Engineer: The target is urease accessory protein UreE from Acidobacteriota, possibly just one domain of it: MEMFRTLVKTDALAVENRMVAVRYFELRTLRGARRYSAEILLGPGDRIILDDDSVTNLEARTTCLVPATLHSRMLARAVAAA

The starting antibody Fv is: VH: QVQLQQSGPGLVKPSGTLSLTCAVSGASLSNDADWSWVRQSPGRGLEWIGGIYGPEVTFYSPSLKSRVTMSVDQPKNQFSLHLTSVTAADTAVYYCARERGYFDYWGQGTLVTVSS VL: DIQLTQSPSSLSVSVGDRVTITCRASQAIGNELAWYQQKPGKAPKLLLYAASNLQSGVPSRFSGSGSGTDFTLTISSLQPEDFATYYCQHDGFPTFFGGGTKVEIK

In silico complex, binder last:
């Protein structure tokens, strides 16, 4: 099944002293069905992809997910350095 | 019709700073697209340098991160690349491009030669 | 990091030939692959995105196929203006390019 992927927008999220970008895409099939994805850019080589029925749902989910994910990444780095 | 016009010097001394500017017309630097710099050399081919996302966030290639900065001049609808401490390995053609995951519009390219 | 291996590195062809260029990714990348054409002294030009979607203004003789690790760019009947180097790109994050395939007239 072919999917037409179109960037809708890229938003910034400020979490503590870090900036994260979230790219929102519209996905369309050849039959015209529409889905959406959010590509959360935590850094080169570190991205999370979410799918949902609307950009609004993805915005709510990314707002919750990003702070927790950054905290988890920071904890893992601190343990490795110790 | 989106157009990207590059400007900046084509000759830089070793240990100096490479500085390029990309002026965008036919589109604005808004959050419906991302903006990137890519370079091309015989030794490394096409290489992503970094980008400006939406246009508030910057990410850089890990191999260049310590030496690269990028900035946006929203009033002038321009974005810029600065690469410090250059060596002969940085000799390349530098392109700005509009990014939508892939690069659908490109600047004309600027050959930057690092030479004394 | 994703490595993209293009084959062949160059080929000599005649006008009217069917041309096939391959790009192999070092790991599965779904359909996150774009193709570019570059002529000497010019910037790359986007031909296809999402492996098979033709960019606006690109002639229909260009087509793409594949998913996962193996991708193909096909020119159904080569025209004189198709002499160029062709690159594949994984449009992930970070993004990586293939080494290129130079298409020359015989």
């Amino acid at each position: 099944m072919e999917m037409f992927r179109t960037l809708v927008k890229t938003d910034a999220l400020a979490v503590e002293n870090r900036m994260v970008a979230v790219r929102y895409f519209e996905l369309r099939t050849l039959r015209g069905a529409r889905r959406y994805s959010a590509e959360i850019l935590l850094g080169p080589g570190d991205r999370i992809i979410l799918d949902d029925d609307s950009v609004t749902n993805l915005e709510a989910r990314t707002t919750c997910l990003v702070p927790a994910t950054l905290h988890s990444r920071m904890l893992a780095r601190a343990v490795a350095a110790a | 019709q989106v157009q990207l016009q590059q400007s900046g010097p084509g000759l830089v001394k070793p240990s100096g700073t490479l500085s390029l500017t990309c002026a965008v017309s036919g589109a604005s630097l808004s959050n419906d697209a991302d903006w990137s710099w890519v370079r091309q050399s015989p030794g490394r081919g096409l290489e992503w340098i970094g980008g400006i996302y939406g246009p508030e966030v910057t990410f850089y290639s890990p191999s260049l991160k310590s030496r690269v900065t990028m900035s946006v001049d929203q009033p002038k609808n321009q974005f810029s690349l600065h690469l410090t401490s250059v060596t002969a390995a940085d000799t390349a053609v530098y392109y700005c491009a509009r990014e939508r995951g892939y690069f659908d519009y490109w600047g004309q390219g600027t050959l930057v030669t690092v030479s004394s | 990091d994703i490595q993209l291996t293009q084959s062949p590195s160059s080929l000599s062809v005649s006008v009217g030939d069917r041309v096939t260029i391959t790009c192999r990714a070092s790991q599965a990348i779904g359909n996150e692959l774009a193709w570019y054409q570059q002529k000497p002294g010019k910037a790359p030009k986007l031909l296809l995105y999402a492996a098979s979607n033709l960019q606006s203004g690109v002639p229909s003789r260009f087509s793409g196929s594949g998913s996962g690790t193996d991708f193909t760019l096909t020119i159904s009947s080569l025209q004189p203006e198709d002499f160029a180097t062709y690159y594949c790109q994984h449009d992930g994050f970070p993004t990586f390019f293939g080494g290129g395939t130079k298409v020359e007239i015989k």

Where does it sit?

Analyst: Across target strands that carry L7, T10, A12, R23 and L41, and against the loop at P44 and G45. Numbering runs sequentially along each chain, and residues labelled heavy or light are the antibody's; all others are the target's. Every structure and outcome here comes from computer prediction, with nothing measured at the bench.

Engineer: The first round is light E32D, in CDR-L1. The glutamate forms a salt bridge with R47 but lies near the like-charged E39.

Analyst: Predicted affinity is essentially unchanged, so the parent sequence stays. The shorter aspartate loses R47 and only grazes R5, while light D91 gains a salt bridge to R5, which may compensate.

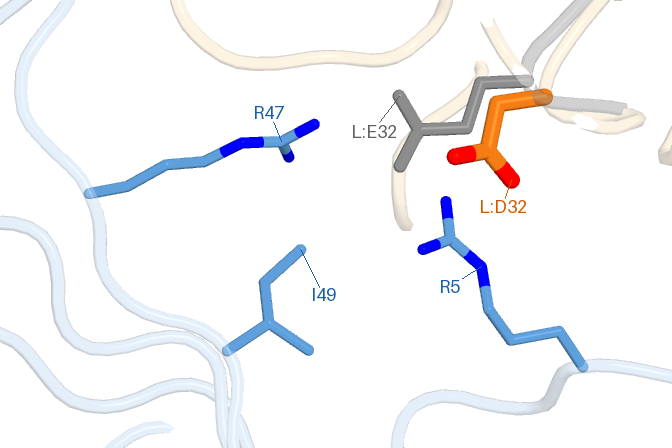
Light E32D near target R5, R47 and I49, with the old side chain gray, the new one orange and target residues blue. Throughout, dashed lines are the polar contacts of just the one model drawn; the text goes by what most predictions agree on, which may be fewer bonds.

Engineer: What about heavy V57L? This CDR-H2 valine nestles against A12, M19 and A21.

Analyst: It is far less likely to bind, by the model, which cannot place the antibody reliably. That small hydrophobic patch probably lacks room for a longer side chain.

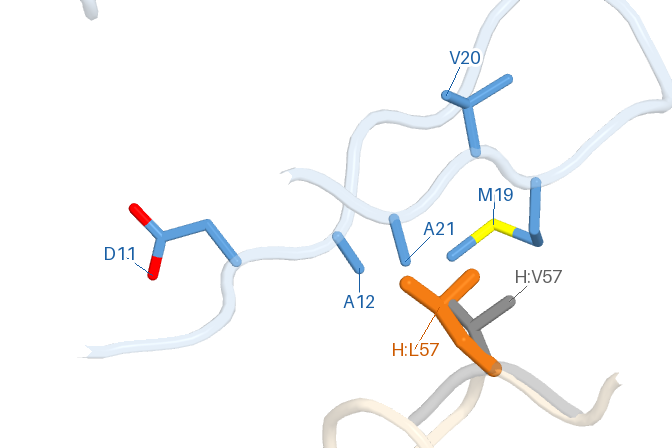
Heavy V57L, overlaid on the parent pose, with target D11, A12, M19, V20 and A21.

Engineer: Light S52G changes a CDR-L2 serine that just brushes E2.

Analyst: The prediction puts it level with the parent sequence, and it is not kept. Glycine brushes M1 instead, so this edge of the interface seems to contribute little.

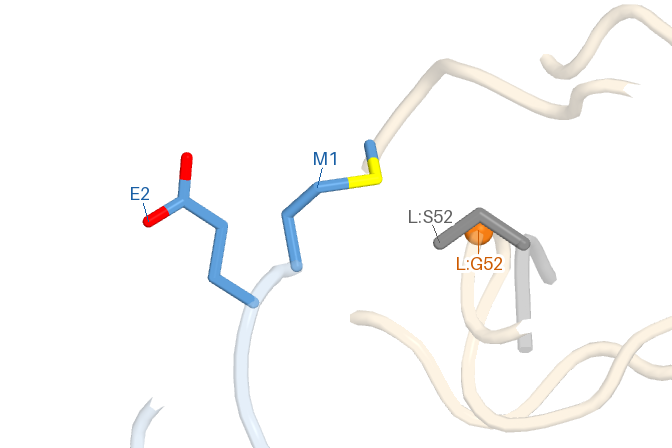
Light S52G beside target M1 and E2.

Engineer: Heavy E56R reverses a charge in CDR-H2, where the glutamate rests against A12.

Analyst: Predicted affinity increases, and this becomes the parent sequence. Arginine still rests on A12, and heavy V57 now also reaches V20. A positive charge may suit the nearby D11 better than a negative one, though no salt bridge appears.

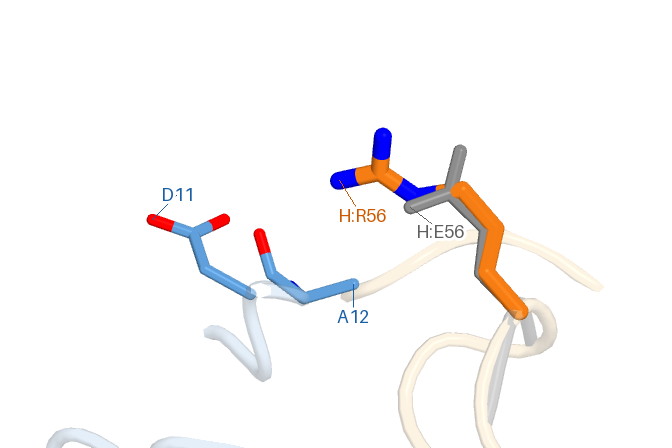
Heavy E56R with target D11 and A12.

Engineer: And heavy G101K, in CDR-H3? The glycine makes only glancing contact with R23.

Analyst: It comes out ahead in the prediction and joins heavy E56R in the parent sequence. The lysine lies along R5 and F25 and forms a salt bridge with E39. Filling that space and pairing with the acid probably outweigh its closeness to the positive R47.

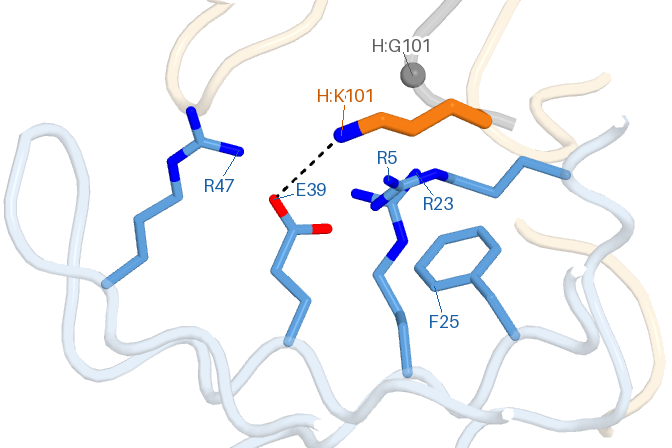
Heavy G101K among target R5, R23, F25, E39 and R47.

Engineer: Heavy S30G is in CDR-H1, at a serine with no lasting hold on the target.

Analyst: The model sees no real difference, so the serine stays. Glycine makes no steady contact either, and the loop apparently tolerates the extra flexibility.

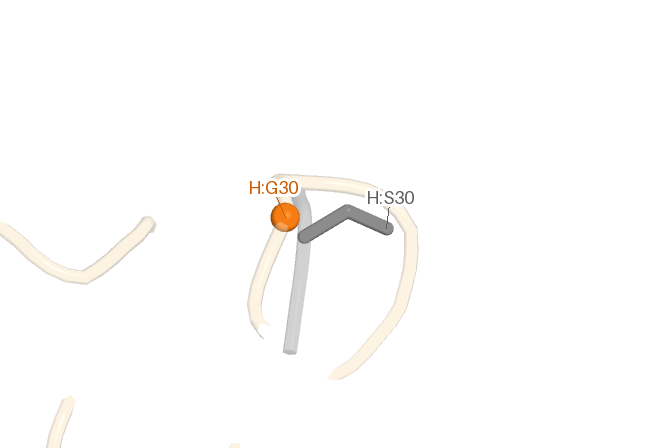
Heavy S30G, with no target residue close enough to draw.

Engineer: Heavy T58P alters a CDR-H2 threonine that also has no steady target contact.

Analyst: Predicted affinity decreases sharply, and no dependable complex emerges. Proline restricts the backbone and removes its amide hydrogen, so it could displace heavy V57 and heavy F59 on either side, both of which touch the target.

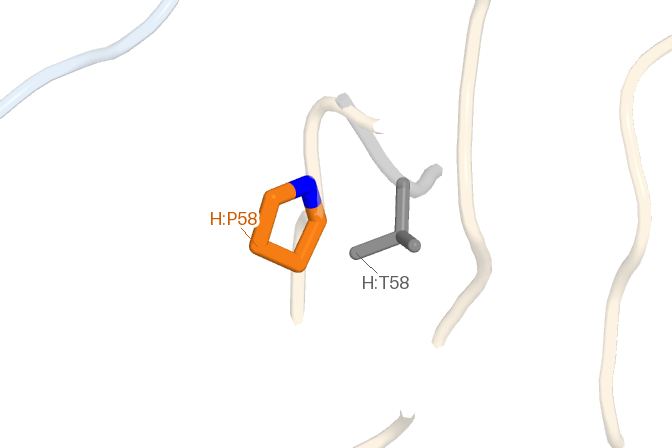
Heavy T58P, with no target residue within drawing range.

Engineer: How does heavy N31Y fare? This CDR-H1 asparagine hydrogen-bonds to T10, backbone to backbone.

Analyst: It falls far behind in the prediction. The T10 bond survives, light E32 gains a salt bridge with R5, and light N53 loses its hydrogen bond to the M3 backbone. The bulky ring may shift the whole antibody, but the contacts don't explain a drop this large.

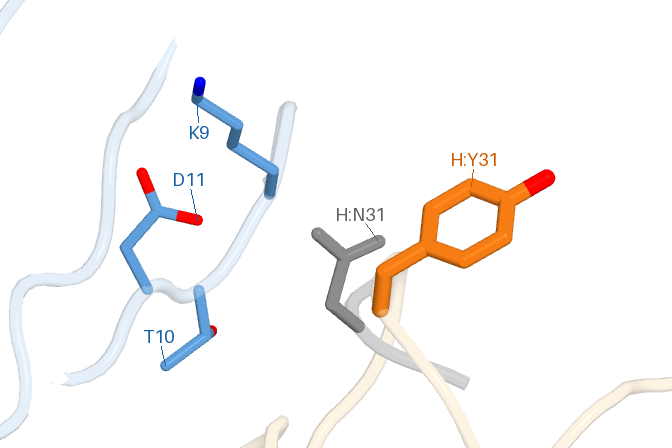
Heavy N31Y alongside target K9, T10 and D11.

Engineer: Heavy R56G removes the arginine side chain that leans on A12.

Analyst: By the model, binding becomes much less likely, and the antibody's placement is uncertain. Glutamate and arginine can both cover A12 with their carbon stems. Glycine cannot, and it may loosen CDR-H2 as well.

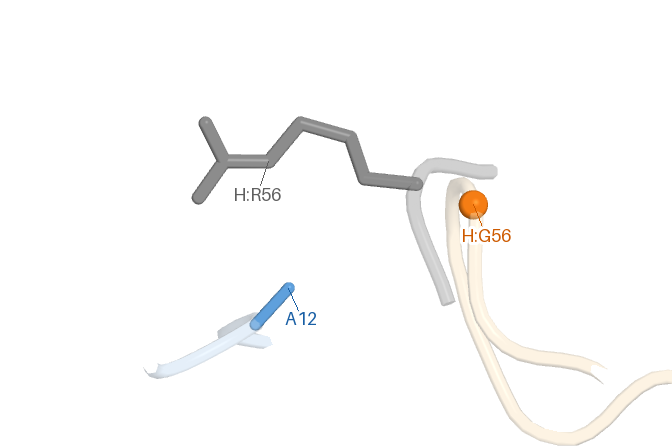
Heavy R56G next to target A12.

Engineer: Light F93Y adds a hydroxyl in CDR-L3. The phenylalanine sits against L41, G43 and P44, and its backbone hydrogen-bonds to that of G45.

Analyst: There is a large decrease in predicted affinity, with no trustworthy pose. The ring presumably fits too snugly to accept a hydroxyl, which needs both room and a polar partner.

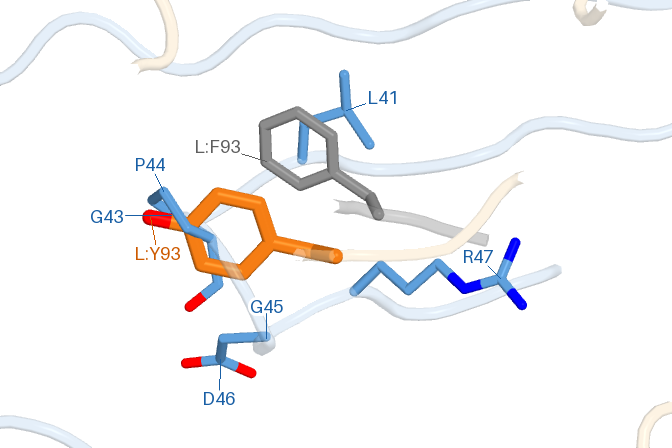
Light F93Y, superimposed on the parent pose, with target L41 and G43 through R47.

Engineer: Heavy N31D puts an acid in place of the asparagine whose backbone pairs with T10.

Analyst: This one comes out far behind in the prediction. Aspartate has no steady contact, the heavy K101 salt bridge to E39 and the light N53 bond to M3 disappear, and light E32 moves away from E39. Since the side chain's shape hardly changes, repulsion from D11 is a plausible cause.

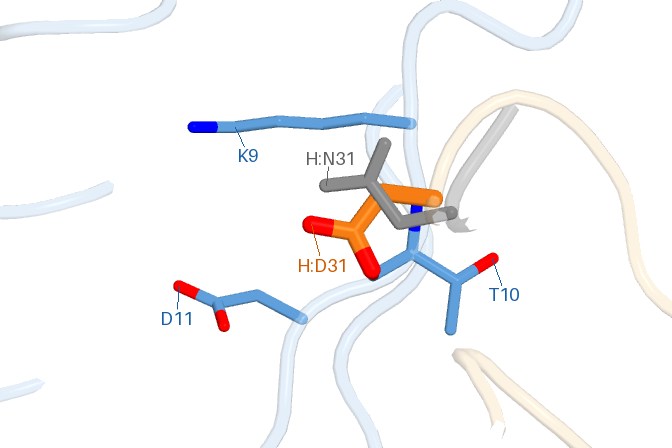
Heavy N31D near target K9, T10 and D11.

Engineer: What happens with light G92R? That CDR-L3 glycine only skims R47.

Analyst: The antibody is much less likely to bind, by the model, and finds no convincing position. Arginine would bring bulk and positive charge up to R47, and might disturb the backbone beside light F93.

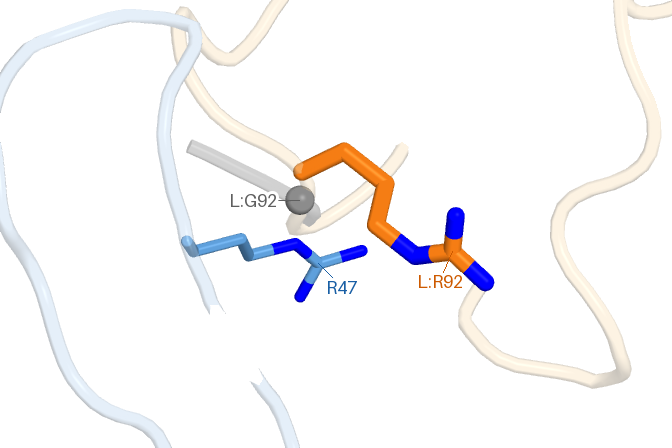
Light G92R, laid onto the parent pose, with target R47.

Engineer: Heavy N31Q lengthens the asparagine at the T10 backbone contact by one carbon.

Analyst: Predicted affinity holds about steady, and the parent sequence keeps asparagine. Glutamine has no steady contact, yet tyrosine keeps the T10 bond and fares badly, so that bond can't be what decides things. The position seems to prefer a neutral amide to an acid or a large ring.

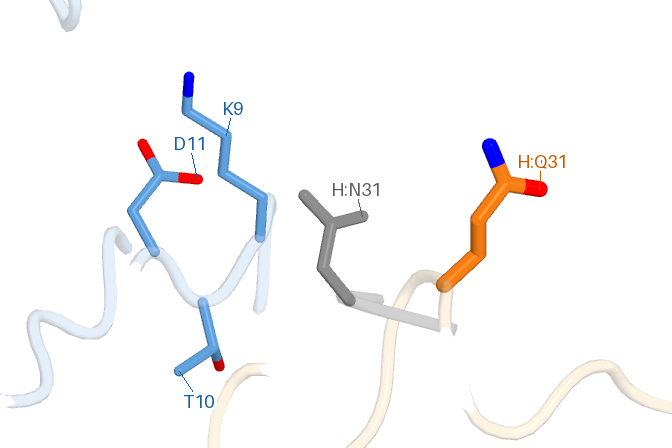
Heavy N31Q with target K9, T10 and D11.

Engineer: Heavy D34E is in CDR-H1. The aspartate touches T10, hydrogen-bonds to it and forms a salt bridge with R23.

Analyst: Predicted affinity decreases steeply, leaving no reliable pose. The charge is the same, so length is the likely problem: the longer side chain may be unable to meet both partners.

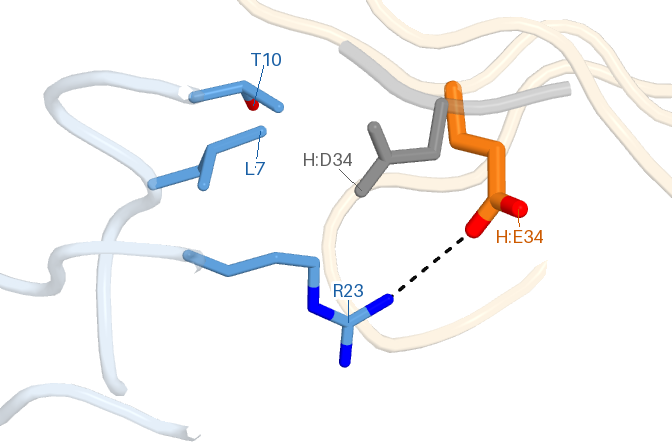
Heavy D34E among target L7, T10 and R23.

Engineer: Light F93I replaces the ring that lies on L41, G43 and P44, above the G45 backbone bond.

Analyst: It comes out behind in the prediction. Isoleucine keeps the G45 bond and L41 and adds R23, but gives up G43 and P44. Heavy Y53, V57 and F59 lose L41, A12 and L42 respectively, while heavy N31 gains a hydrogen bond to D11 and light A50 meets F4. A flat ring probably seats this loop better than a branched chain does.

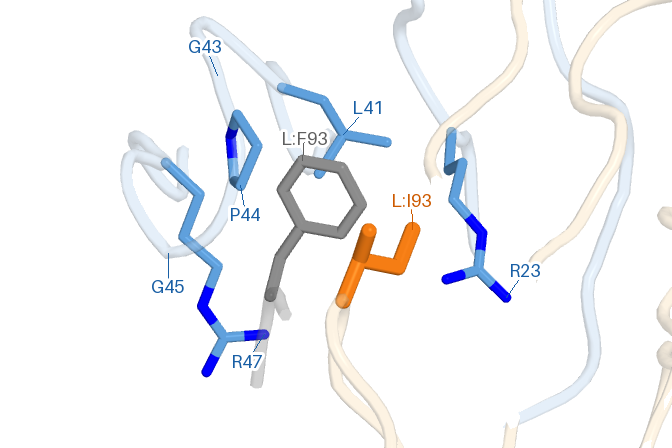
Light F93I with target R23, L41, G43, P44, G45 and R47.

Engineer: And heavy R100F? This CDR-H3 arginine lies against L7 and hydrogen-bonds to its backbone.

Analyst: The model rates it far less likely to bind and settles on no credible arrangement. Phenylalanine could offer a leucine hydrophobic contact, but its side chain cannot donate a hydrogen bond, which may be what matters here.

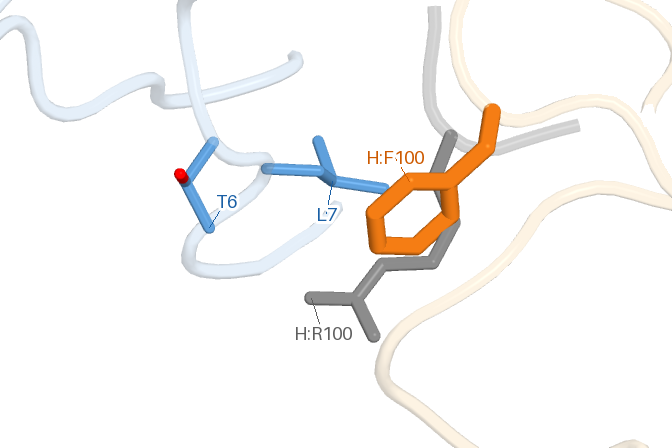
Heavy R100F beside target T6 and L7.

Engineer: Light E32F puts a ring where the glutamate pairs with R47, close to E39.

Analyst: Predicted affinity decreases. The ring rests on R5, heavy R100 gains a backbone-to-backbone bond with L7, light N31 bonds to the M3 backbone, and light A50 touches F4. However, heavy K101 loses F25 and its E39 salt bridge as it moves away from R47. Aspartate gives up the R47 pairing without a predicted cost in the starting antibody, so displacing the lysine may be the greater harm.

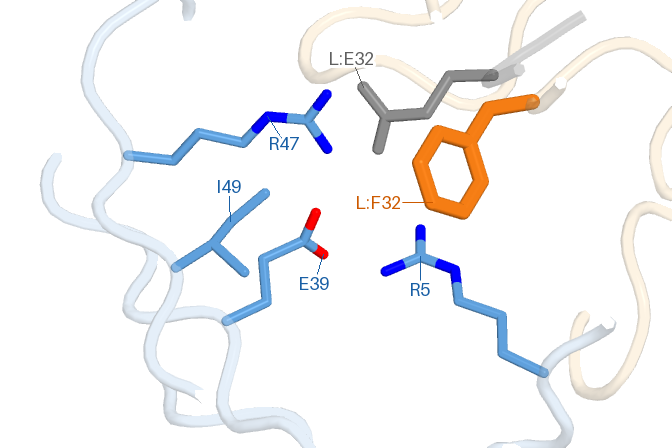
Light E32F with target R5, E39, R47 and I49.

Engineer: Which design is best overall?

Analyst: The one carrying heavy E56R+G101K. It comes out far ahead of the start in the prediction, with a moderately confident interface. Its sequence is: VH: QVQLQQSGPGLVKPSGTLSLTCAVSGASLSNDADWSWVRQSPGRGLEWIGGIYGPRVTFYSPSLKSRVTMSVDQPKNQFSLHLTSVTAADTAVYYCARERKYFDYWGQGTLVTVSS VL: DIQLTQSPSSLSVSVGDRVTITCRASQAIGNELAWYQQKPGKAPKLLLYAASNLQSGVPSRFSGSGSGTDFTLTISSLQPEDFATYYCQHDGFPTFFGGGTKVEIK

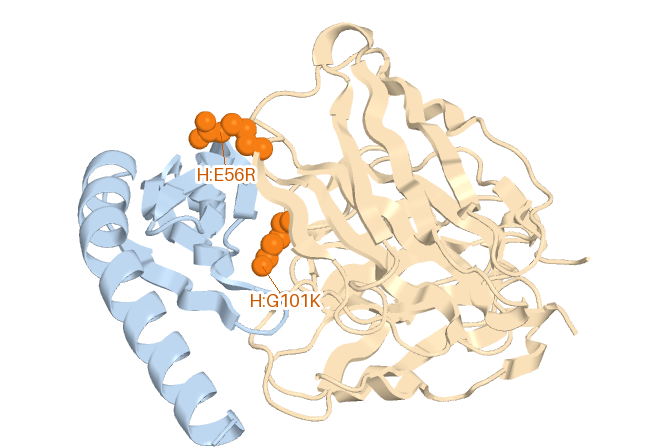
The whole final complex, with the target pale blue, the antibody pale orange and the side chains that differ from the start as orange spheres.

Engineer: So what does this target want from a binder?

Analyst: The predictions favor closely fitted hydrophobic contacts: valine at heavy 57 against A12, M19 and A21, and phenylalanine at light 93 against L41, G43 and P44. Heavy Y53, F59 and P62 and light P94 also cover that L41 to P44 stretch, though no swap tests them.

Among the polar contacts, they favor the short aspartate at heavy 34 for T10 and R23, which also pairs with heavy E99. They favor arginine at heavy 100 for the L7 backbone, lysine at heavy 101 for F25 and E39, and arginine at heavy 56 over A12. Heavy 31 does best with a neutral amide, and light 32 with an acid rather than a ring.

They disfavor extra bulk at heavy 34, heavy 57 and light 93, acids near D11, arginine at light 92 beside R47, and glycine at heavy 56 or proline at heavy 58. Even a swap as small as one added carbon or hydroxyl can bring a large predicted loss where the fit is already close.